# Substitutions in a nanobody against nucleoid-associated protein Rru_A3472

The target is nucleoid-associated protein Rru_A3472: MKNIGQMLKQAQQLQTRMAEVQEELKAMDVSGQSAAGMCVVTLDGKGGVRSIKIDPSLVDPKETEVMEDLIVAAFNDAKAKVDEMVKEKMSELTGGLKLPPGMSLPF

The starting nanobody, numbered sequentially along its chain, is: QVKLEESGGGLVQAGRSLRLSCAASEHLGDALLVGWFRQAPGKERESVAVILGRSGRISYADSVKGRFTISRDNAKKTLYLQMNSLKPEDTAVYYCAALLRGRELYESWGQGTQVTVSS

Here is the predicted structure of the unmutated complex.
């Protein structure tokens, strides 16, 4: 059962599954936060930005650095979650399959 | 990293007062934000009172305005919350927190102190 034809069929199935994963990631919401949710950033599973929510108590024209720092922290929190989720999906996709030479994943 | 420890919680009758203290292991004078937060059973953690950075601007949750007062004593490395006219709705675990810039931005949270307000 380990011939070139079988390996190509498995590779085609992997590519189909990869396209499905990409659509799943685009449809997901991944939120990061700072200051107990006073700032929340939401990304999709591909790292696209969906929204930023800021508690009005942080809005002060004379203290913009506080708000900026909290937004950065919330982005980094969300980004770390996206990275871990993508890493897990990659591990699942490649854990039982051997790619043919010259084939790469679309990530 | 700055460590925070709350104290002063307890059981108290409605209409009474409590004063919470938050001891910091280091100065909070350069903190970008310091404040008190609370979490009631079955609810998400919410801000109660915060002091913004260098300006010292204070913001309170609507539910506590006029009853609670946040203050700090930078020399003593301590943040306070004076809670007057307590209501059963104020029952929660109270946390102090600071947002600081070391090499990178980080948050420091205390372990929390229980406040229970009985009818």
């Amino acid at each position: 059962m380990k011939n070139i034809g079988q390996m190509l069929k498995q590779a085609q199935q992997l590519q189909t599954r990869m396209a499905e994963v990409q659509e799943e990631l685009k449809a997901m919401d991944v939120s990061g936060q700072s200051a107990a949710g006073m700032c929340v950033v939401t990304l999709d599973g591909k790292g696209g930005v969906r929204s930023i929510k800021i508690d009005p108590s942080l809005v002060d024209p004379k203290e913009t650095e506080v708000m900026e720092d909290l937004i950065v922290a919330a982005f980094n929190d969300a980004k770390a979650k996206v990275d871990e989720m993508v890493k897990e999906k990659m591990s699942e996709l490649t854990g039982g399959l051997k790619l043919p030479p010259g084939m790469s994943l679309p990530f | 990293q700055v460590k925070l420890e709350e104290s002063g919680g307890g059981l108290v009758q409605a209409g009474r007062s409590l004063r919470l203290s938050c001891a910091a292991s280091e100065h909070l004078g350069d903190a970008l934000l310091v404040g008190w937060f609370r979490q009631a059973p079955g609810k998400e953690r919410e801000s109660v009172a915060v002091i913004l950075g260098r300006s010292g601007r204070i913001s309170y949750a609507d539910s506590v305005k006029g009853r609670f007062t946040i203050s700090r004593d930078n020399a003593k490395k301590t943040l306070y919350l004076q809670m007057n006219s307590l209501k059963p709705e104020d029952t929660a675990v109270y946390y102090c927190a600071a947002l600081l810039r070391g090499r990178e931005l980080y948050e420091s949270w205390g372990q929390g102190t229980q406040v229970t307000v009985s009818s």

All structures and binding effects described here are computed predictions, not measurements.

Round 1. S59I in CDR2 and E107Y in CDR3 go in together. In the starting binder, Ser59 rests against target Ser57, while Glu107 lies against target Ser34 and hydrogen-bonds to the backbone of Ala35. The bottom line on the pair is poorer predicted binding. The variant has no reliable docked position, so there are no new contacts to read. Loss of the backbone hydrogen bond or added bulk at either site could be responsible, and the two substitutions cannot be separated. The starting sequence remains the working design.

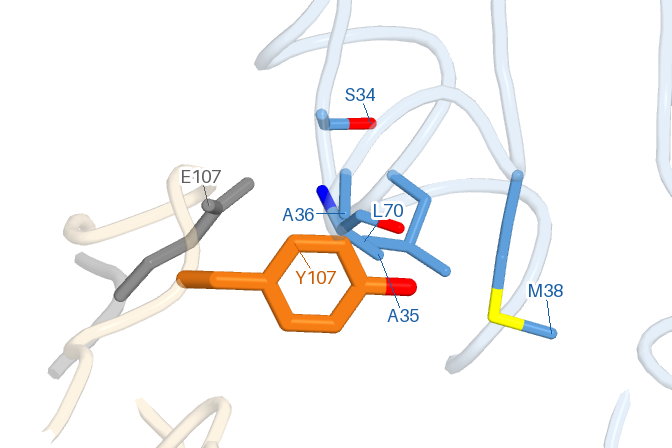
E107Y near target Ser34, Ala35, Ala36, Met38 and Leu70, with the variant laid onto the earlier pose, the old side chain gray, the new one orange and target residues blue. The close-ups each come from a single predicted structure, whose polar contacts are dashed; the discussion ignores those that don't recur across predictions.

Round 2. L28I changes a CDR1 leucine that has no consistent contact with the target. Set against the working design, the variant's predicted affinity comes out even. Ile28 makes no lasting contact either, although elsewhere binder Leu52 settles against target Asp60 and Glu63. Exchanging isomers away from the interface probably gives the target little to respond to, and Leu28 stays.

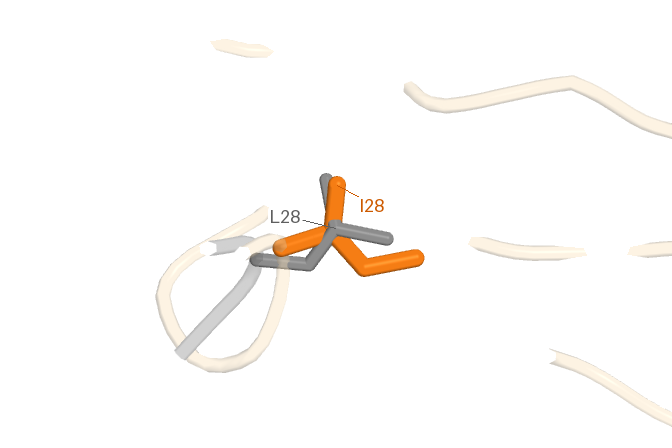
L28I in CDR1, with no target residue near enough to be drawn.

Round 3. R57E reverses the charge of a CDR2 arginine that lies against target Asp60 and forms a salt bridge with it. This substitution is predicted to worsen binding, and the complex can no longer be modelled with confidence. The likely reason is electrostatic, since the salt bridge is removed and one carboxylate would face another. The binder keeps Arg57.

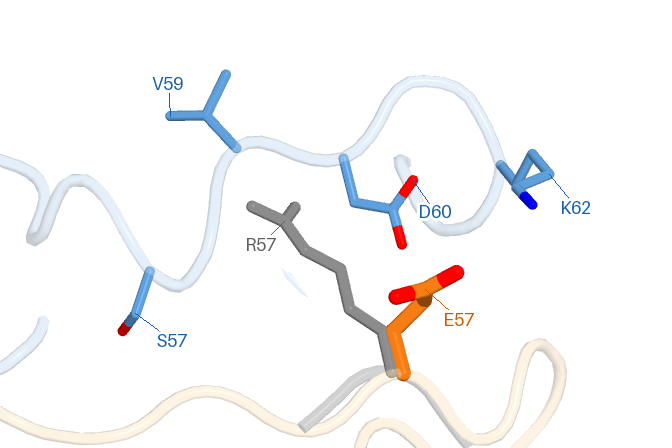
R57E with target Ser57, Val59, Asp60 and Lys62.

Round 4. G53R puts a long, basic side chain on a CDR2 glycine that only grazes target Glu63 and Val66. Predicted affinity stays flat. Arg53 itself hardly reaches Glu63. Around it, binder Leu52 and Arg54 come against target Glu63 and Arg54 pairs with target Glu65, while binder Ser55 loses its hydrogen bond to Glu63. An extra positive charge without a firm partner seems to add little, and the substitution is dropped.

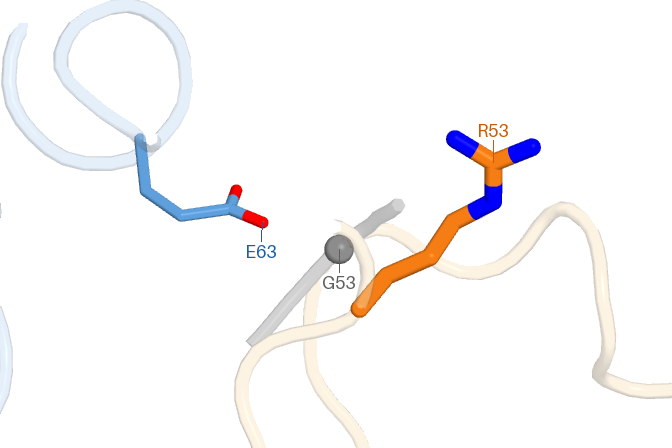
G53R beside target Glu63.

Round 5. L52Y introduces an aromatic ring in CDR2, where the leucine sits loosely among target Ser57, Leu58, Asp60 and Val66. The computed binding call is no change. Tyr52 lies against target Glu63 and Val66, and the binder shifts. Its Arg54 gains a salt bridge to target Glu65 and its Arg57 meets target Lys62, but its Phe37 leaves target Ala36, and its Ser47 and Val50 leave target Met38. The ring appears to gain contact on one side at the expense of the other, so it is not carried forward.

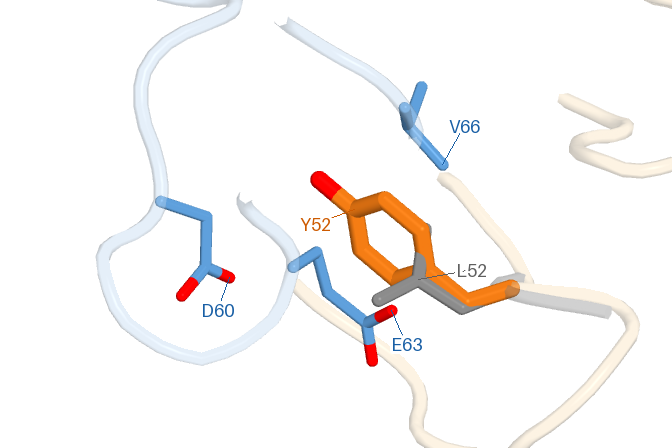
L52Y with target Asp60, Glu63 and Val66, the old binder laid onto the new pose.

Round 6. L33Q places an amide at a CDR1 leucine that lightly brushes target Met38, Leu58 and Leu70. The upshot is weaker predicted binding, with no dependable model of the complex. All three target neighbours are hydrophobic, so a glutamine would probably give up water without finding hydrogen-bond partners in return. Leu33 stays, and it may matter more than its light contacts suggest.

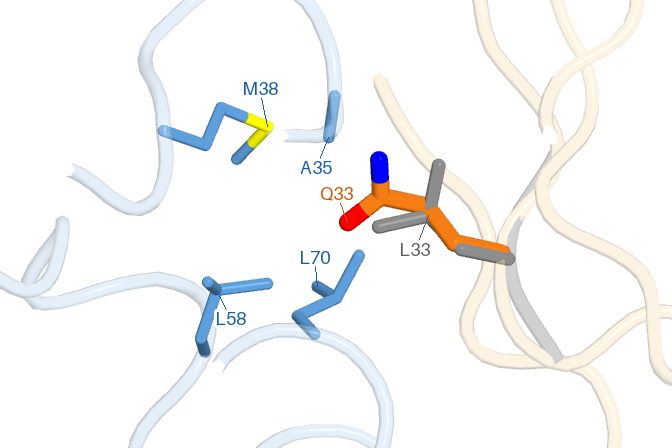
L33Q among target Ala35, Met38, Leu58 and Leu70, the variant laid onto the earlier pose.

Round 7. R54K exchanges one basic residue for another in CDR2, where the arginine makes only glancing contact with target Glu63. The variant's modelled affinity comes out level with that of the working design. Lys54 has a backbone hydrogen bond to Glu63, an interaction that needs no particular side chain. With the charge also preserved, presumably little changes for the target, and Arg54 is retained.

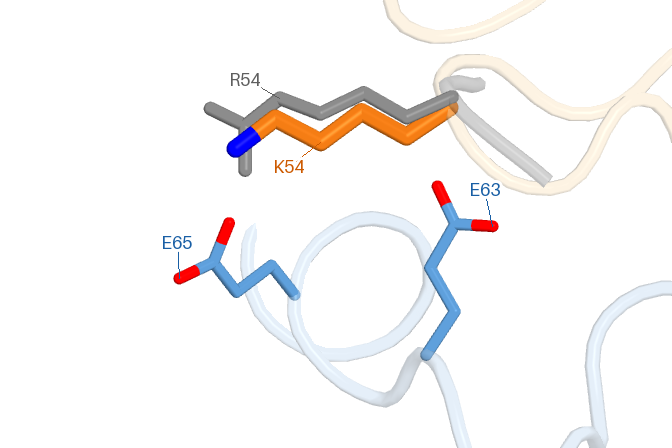
R54K with target Glu63 and Glu65.

Round 8. S59G removes the CDR2 side chain that rests on target Ser57. It is expected to leave binding much as it is. Gly59 only skims that serine. Binder Leu52 gains contact with target Asp60 and Glu63, and binder Arg54 with Glu63, while binder Ser55 loses its hydrogen bond to Glu63 and binder Glu107 comes away from target Ser34. The Ser59 side chain thus looks dispensable, though this says nothing about room for a larger one. The working design is unchanged.

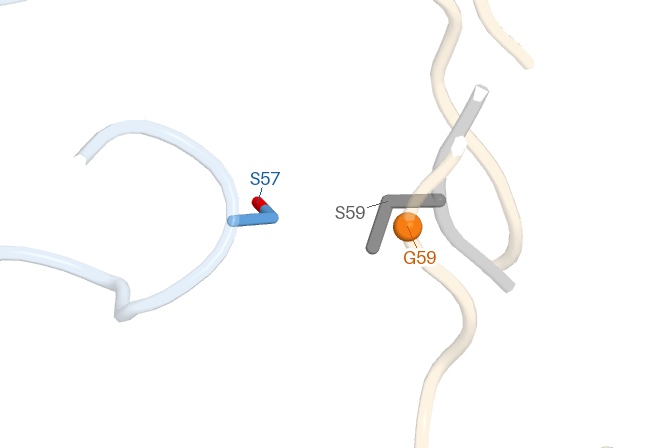
S59G beside target Ser57.

Round 9. R101E reverses the charge of the CDR3 arginine that forms a salt bridge with target Asp69. The call here is a loss of predicted binding, and the variant finds no convincing position on the target. As in round 3, an attraction has probably become a repulsion, this time against the helix that carries target Glu65 and Asp69. Arg101 is kept.

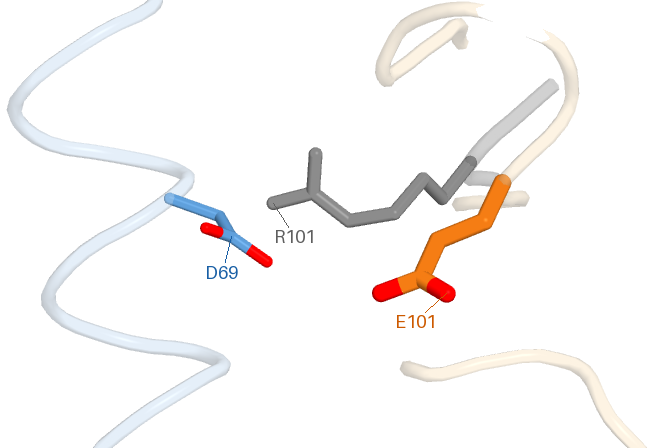
R101E beside target Asp69.

Round 10. R57M and S59Y change two CDR2 residues at once. Binder Arg57 lies against target Asp60 and pairs with its charge, and binder Ser59 touches target Ser57. The net prediction is poorer binding, again without a trustworthy structure. Methionine keeps much of arginine's length but cannot make the salt bridge, which would fit round 3. However, both variants with a bulky residue at position 59 have also done worse, so crowding is another possibility. Neither substitution is kept.

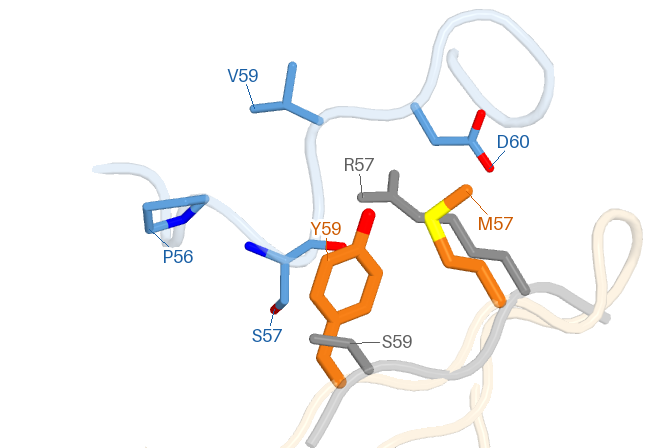
R57M and S59Y with target Pro56, Ser57, Val59 and Asp60.

Round 11. R54H puts an imidazole in place of the CDR2 arginine that grazes target Glu63. Against the working design, predicted affinity comes out about equal. His54 lies against Glu63 and hydrogen-bonds to it through both backbone and side chain. Binder Leu52 gains contact with target Asp60 and Glu63, binder Ser55 moves its hydrogen bond from Glu63 to Asp60, and binder Glu107 loses touch with target Ser34. The new polar contacts may do little more than replace bonds to water. Arg54 stays.

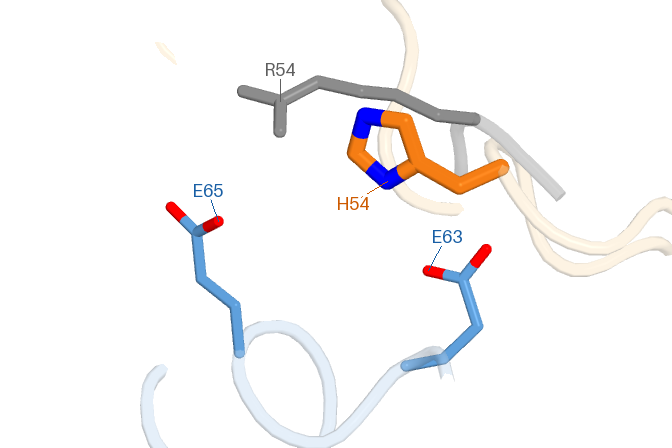
R54H with target Glu63 and Glu65.

Round 12. L52I moves the side-chain branch closer to the backbone in the CDR2 leucine that loosely borders target Ser57, Leu58, Asp60 and Val66. This substitution is predicted to improve binding by a large margin. Ile52 sits against target Ser57 and Val66, and binder Leu33 now meets target Met38. Binder Ser55 gives up its packing and backbone hydrogen bond with target Glu63, and binder Ser59 leaves target Ser57. The beta-branched shape plausibly fits where leucine is loose, without drawing the binder away from Met38 as tyrosine does. The L52I variant becomes the working design.

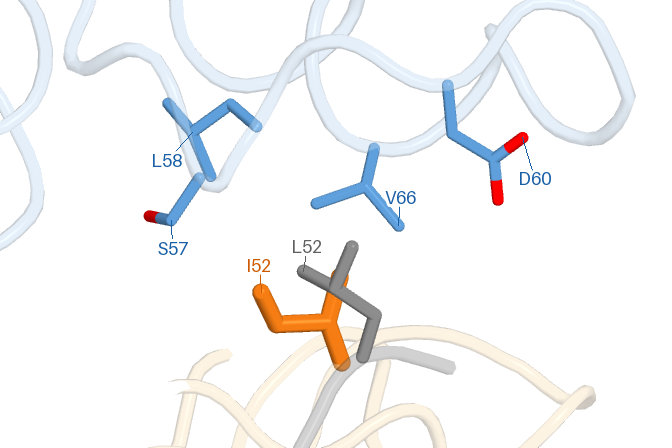
L52I among target Ser57, Leu58, Asp60 and Val66.

Round 13. L32Q places an amide at a CDR1 leucine that, in the working design, lies against target Val66 and Asp69. Predicted affinity goes up. Gln32 keeps the contact with Val66 and hydrogen-bonds to Asp69. Its methylenes probably serve the valine well enough, while the amide gives the carboxylate a partner that leucine cannot. The same exchange does worse next door at binder position 33, where the surroundings are hydrophobic. L32Q joins L52I in the working design.

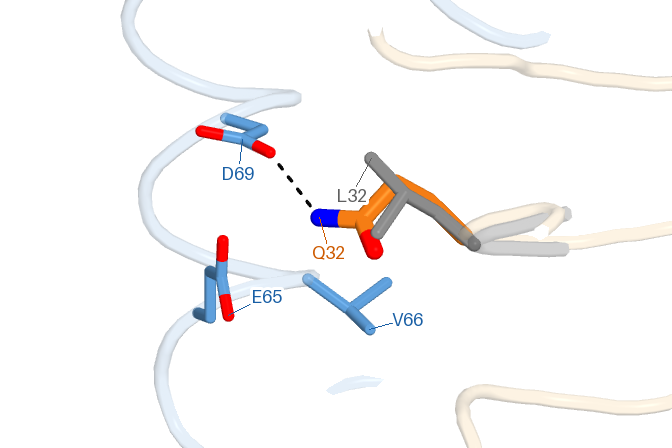
L32Q with target Glu65, Val66 and Asp69.

Round 14. S55K lengthens and charges a CDR2 serine that hydrogen-bonds to target Glu63. The predicted binding call is no change. Lys55 loses that bond and only brushes target Lys62 and Glu63. A general attraction to this acidic loop may offset the loss, but the amine finds no specific partner. The substitution is not adopted.

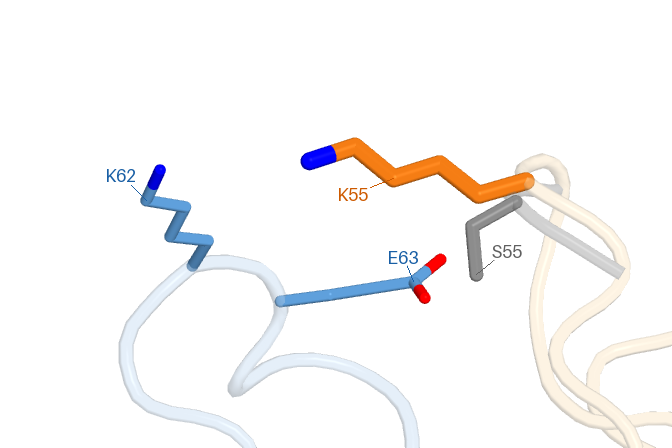
S55K with target Lys62 and Glu63.

Round 15. R54I in CDR2 comes with L99I in CDR3. Binder Arg54 now has a backbone hydrogen bond to target Glu63, and binder Leu99 touches target Ala35 and Leu70. On balance, predicted binding is unaffected. Ile54 preserves the backbone bond, in keeping with this position's tolerance of lysine and histidine. Ile99 holds Ala35 but loses Leu70, and binder Val50 comes off target Met38. The contacts do not explain why these losses cost so little. Neither substitution is carried forward.

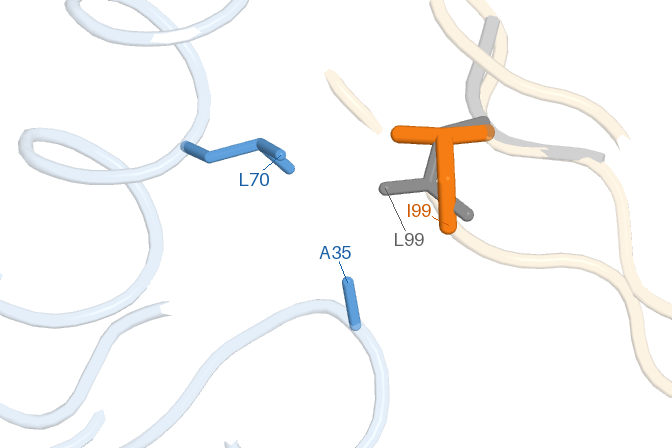
L99I with target Ala35 and Leu70.

Round 16. S55R in CDR2 comes with L100Q in CDR3. Binder Ser55 hydrogen-bonds to target Glu63, while binder Leu100 has no persistent contact with the target. Set against the working design, the variant's predicted affinity comes out ahead. Arg55 forms a salt bridge with target Asp60, lies along Lys62 and Glu63, and has a backbone hydrogen bond to Glu63, although it also brings its charge close to that of Lys62. Gln100 makes no regular contact. The guanidinium may secure a partner that lysine misses in round 14, but neither substitution is tested alone, so the gain belongs to the pair. Both are kept.

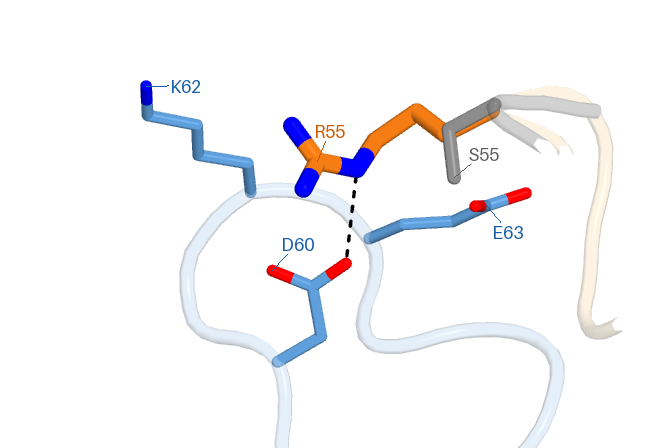
S55R with target Asp60, Lys62 and Glu63.

The best design overall carries L32Q, L52I, S55R and L100Q. It is predicted to bind far better than the starting nanobody, with moderate confidence in the modelled interface.

Its sequence is: QVKLEESGGGLVQAGRSLRLSCAASEHLGDAQLVGWFRQAPGKERESVAVIIGRRGRISYADSVKGRFTISRDNAKKTLYLQMNSLKPEDTAVYYCAALQRGRELYESWGQGTQVTVSS

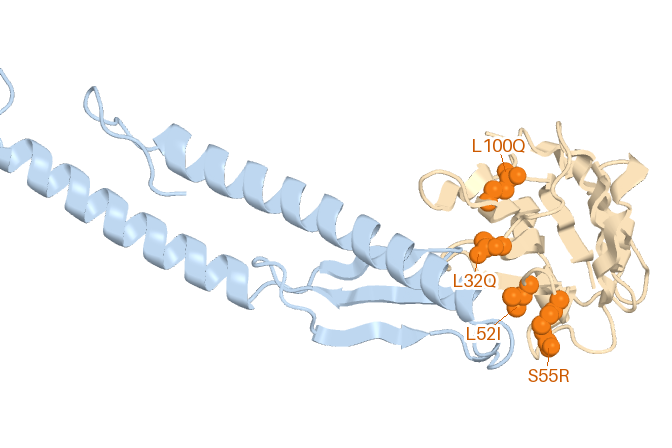
The whole final complex, with the target pale blue, the binder pale orange and the side chains that differ from the start as orange spheres.

The predictions favor a binder that covers this target's hydrophobic surface and meets the nearby acids with well-placed partners. On the hydrophobic side, shape appears to count for more than size: isoleucine at binder position 52, against target Ser57 and Val66, does much better than leucine, whereas tyrosine brings no gain. Position 33 is best left nonpolar beside target Met38. In the final model, binder Phe37, Arg45, Ser47 and Trp109 cover the target's Ala35, Ala36 and Met38 patch, and binder Leu99 and Leu105 reach target Leu70. Binder Glu107 hydrogen-bonds to the target backbone at Ala35, though its contribution is never isolated.

On the acidic side, the predictions favor arginine at binder position 57 for target Asp60, arginine at 101 for target Glu65 and Asp69, and glutamine at 32 to touch target Val66 while bonding to Asp69. Binder Arg55, which also reaches Asp60, is favored in combination with Gln100. Position 54 tolerates varied side chains, and a positive charge without a partner, as with binder Arg53 or Lys55, offers no predicted benefit. The things to avoid in the binder are acidic residues at 57 and 101, a polar residue at 33 and, less certainly, bulky residues at 59 or 107.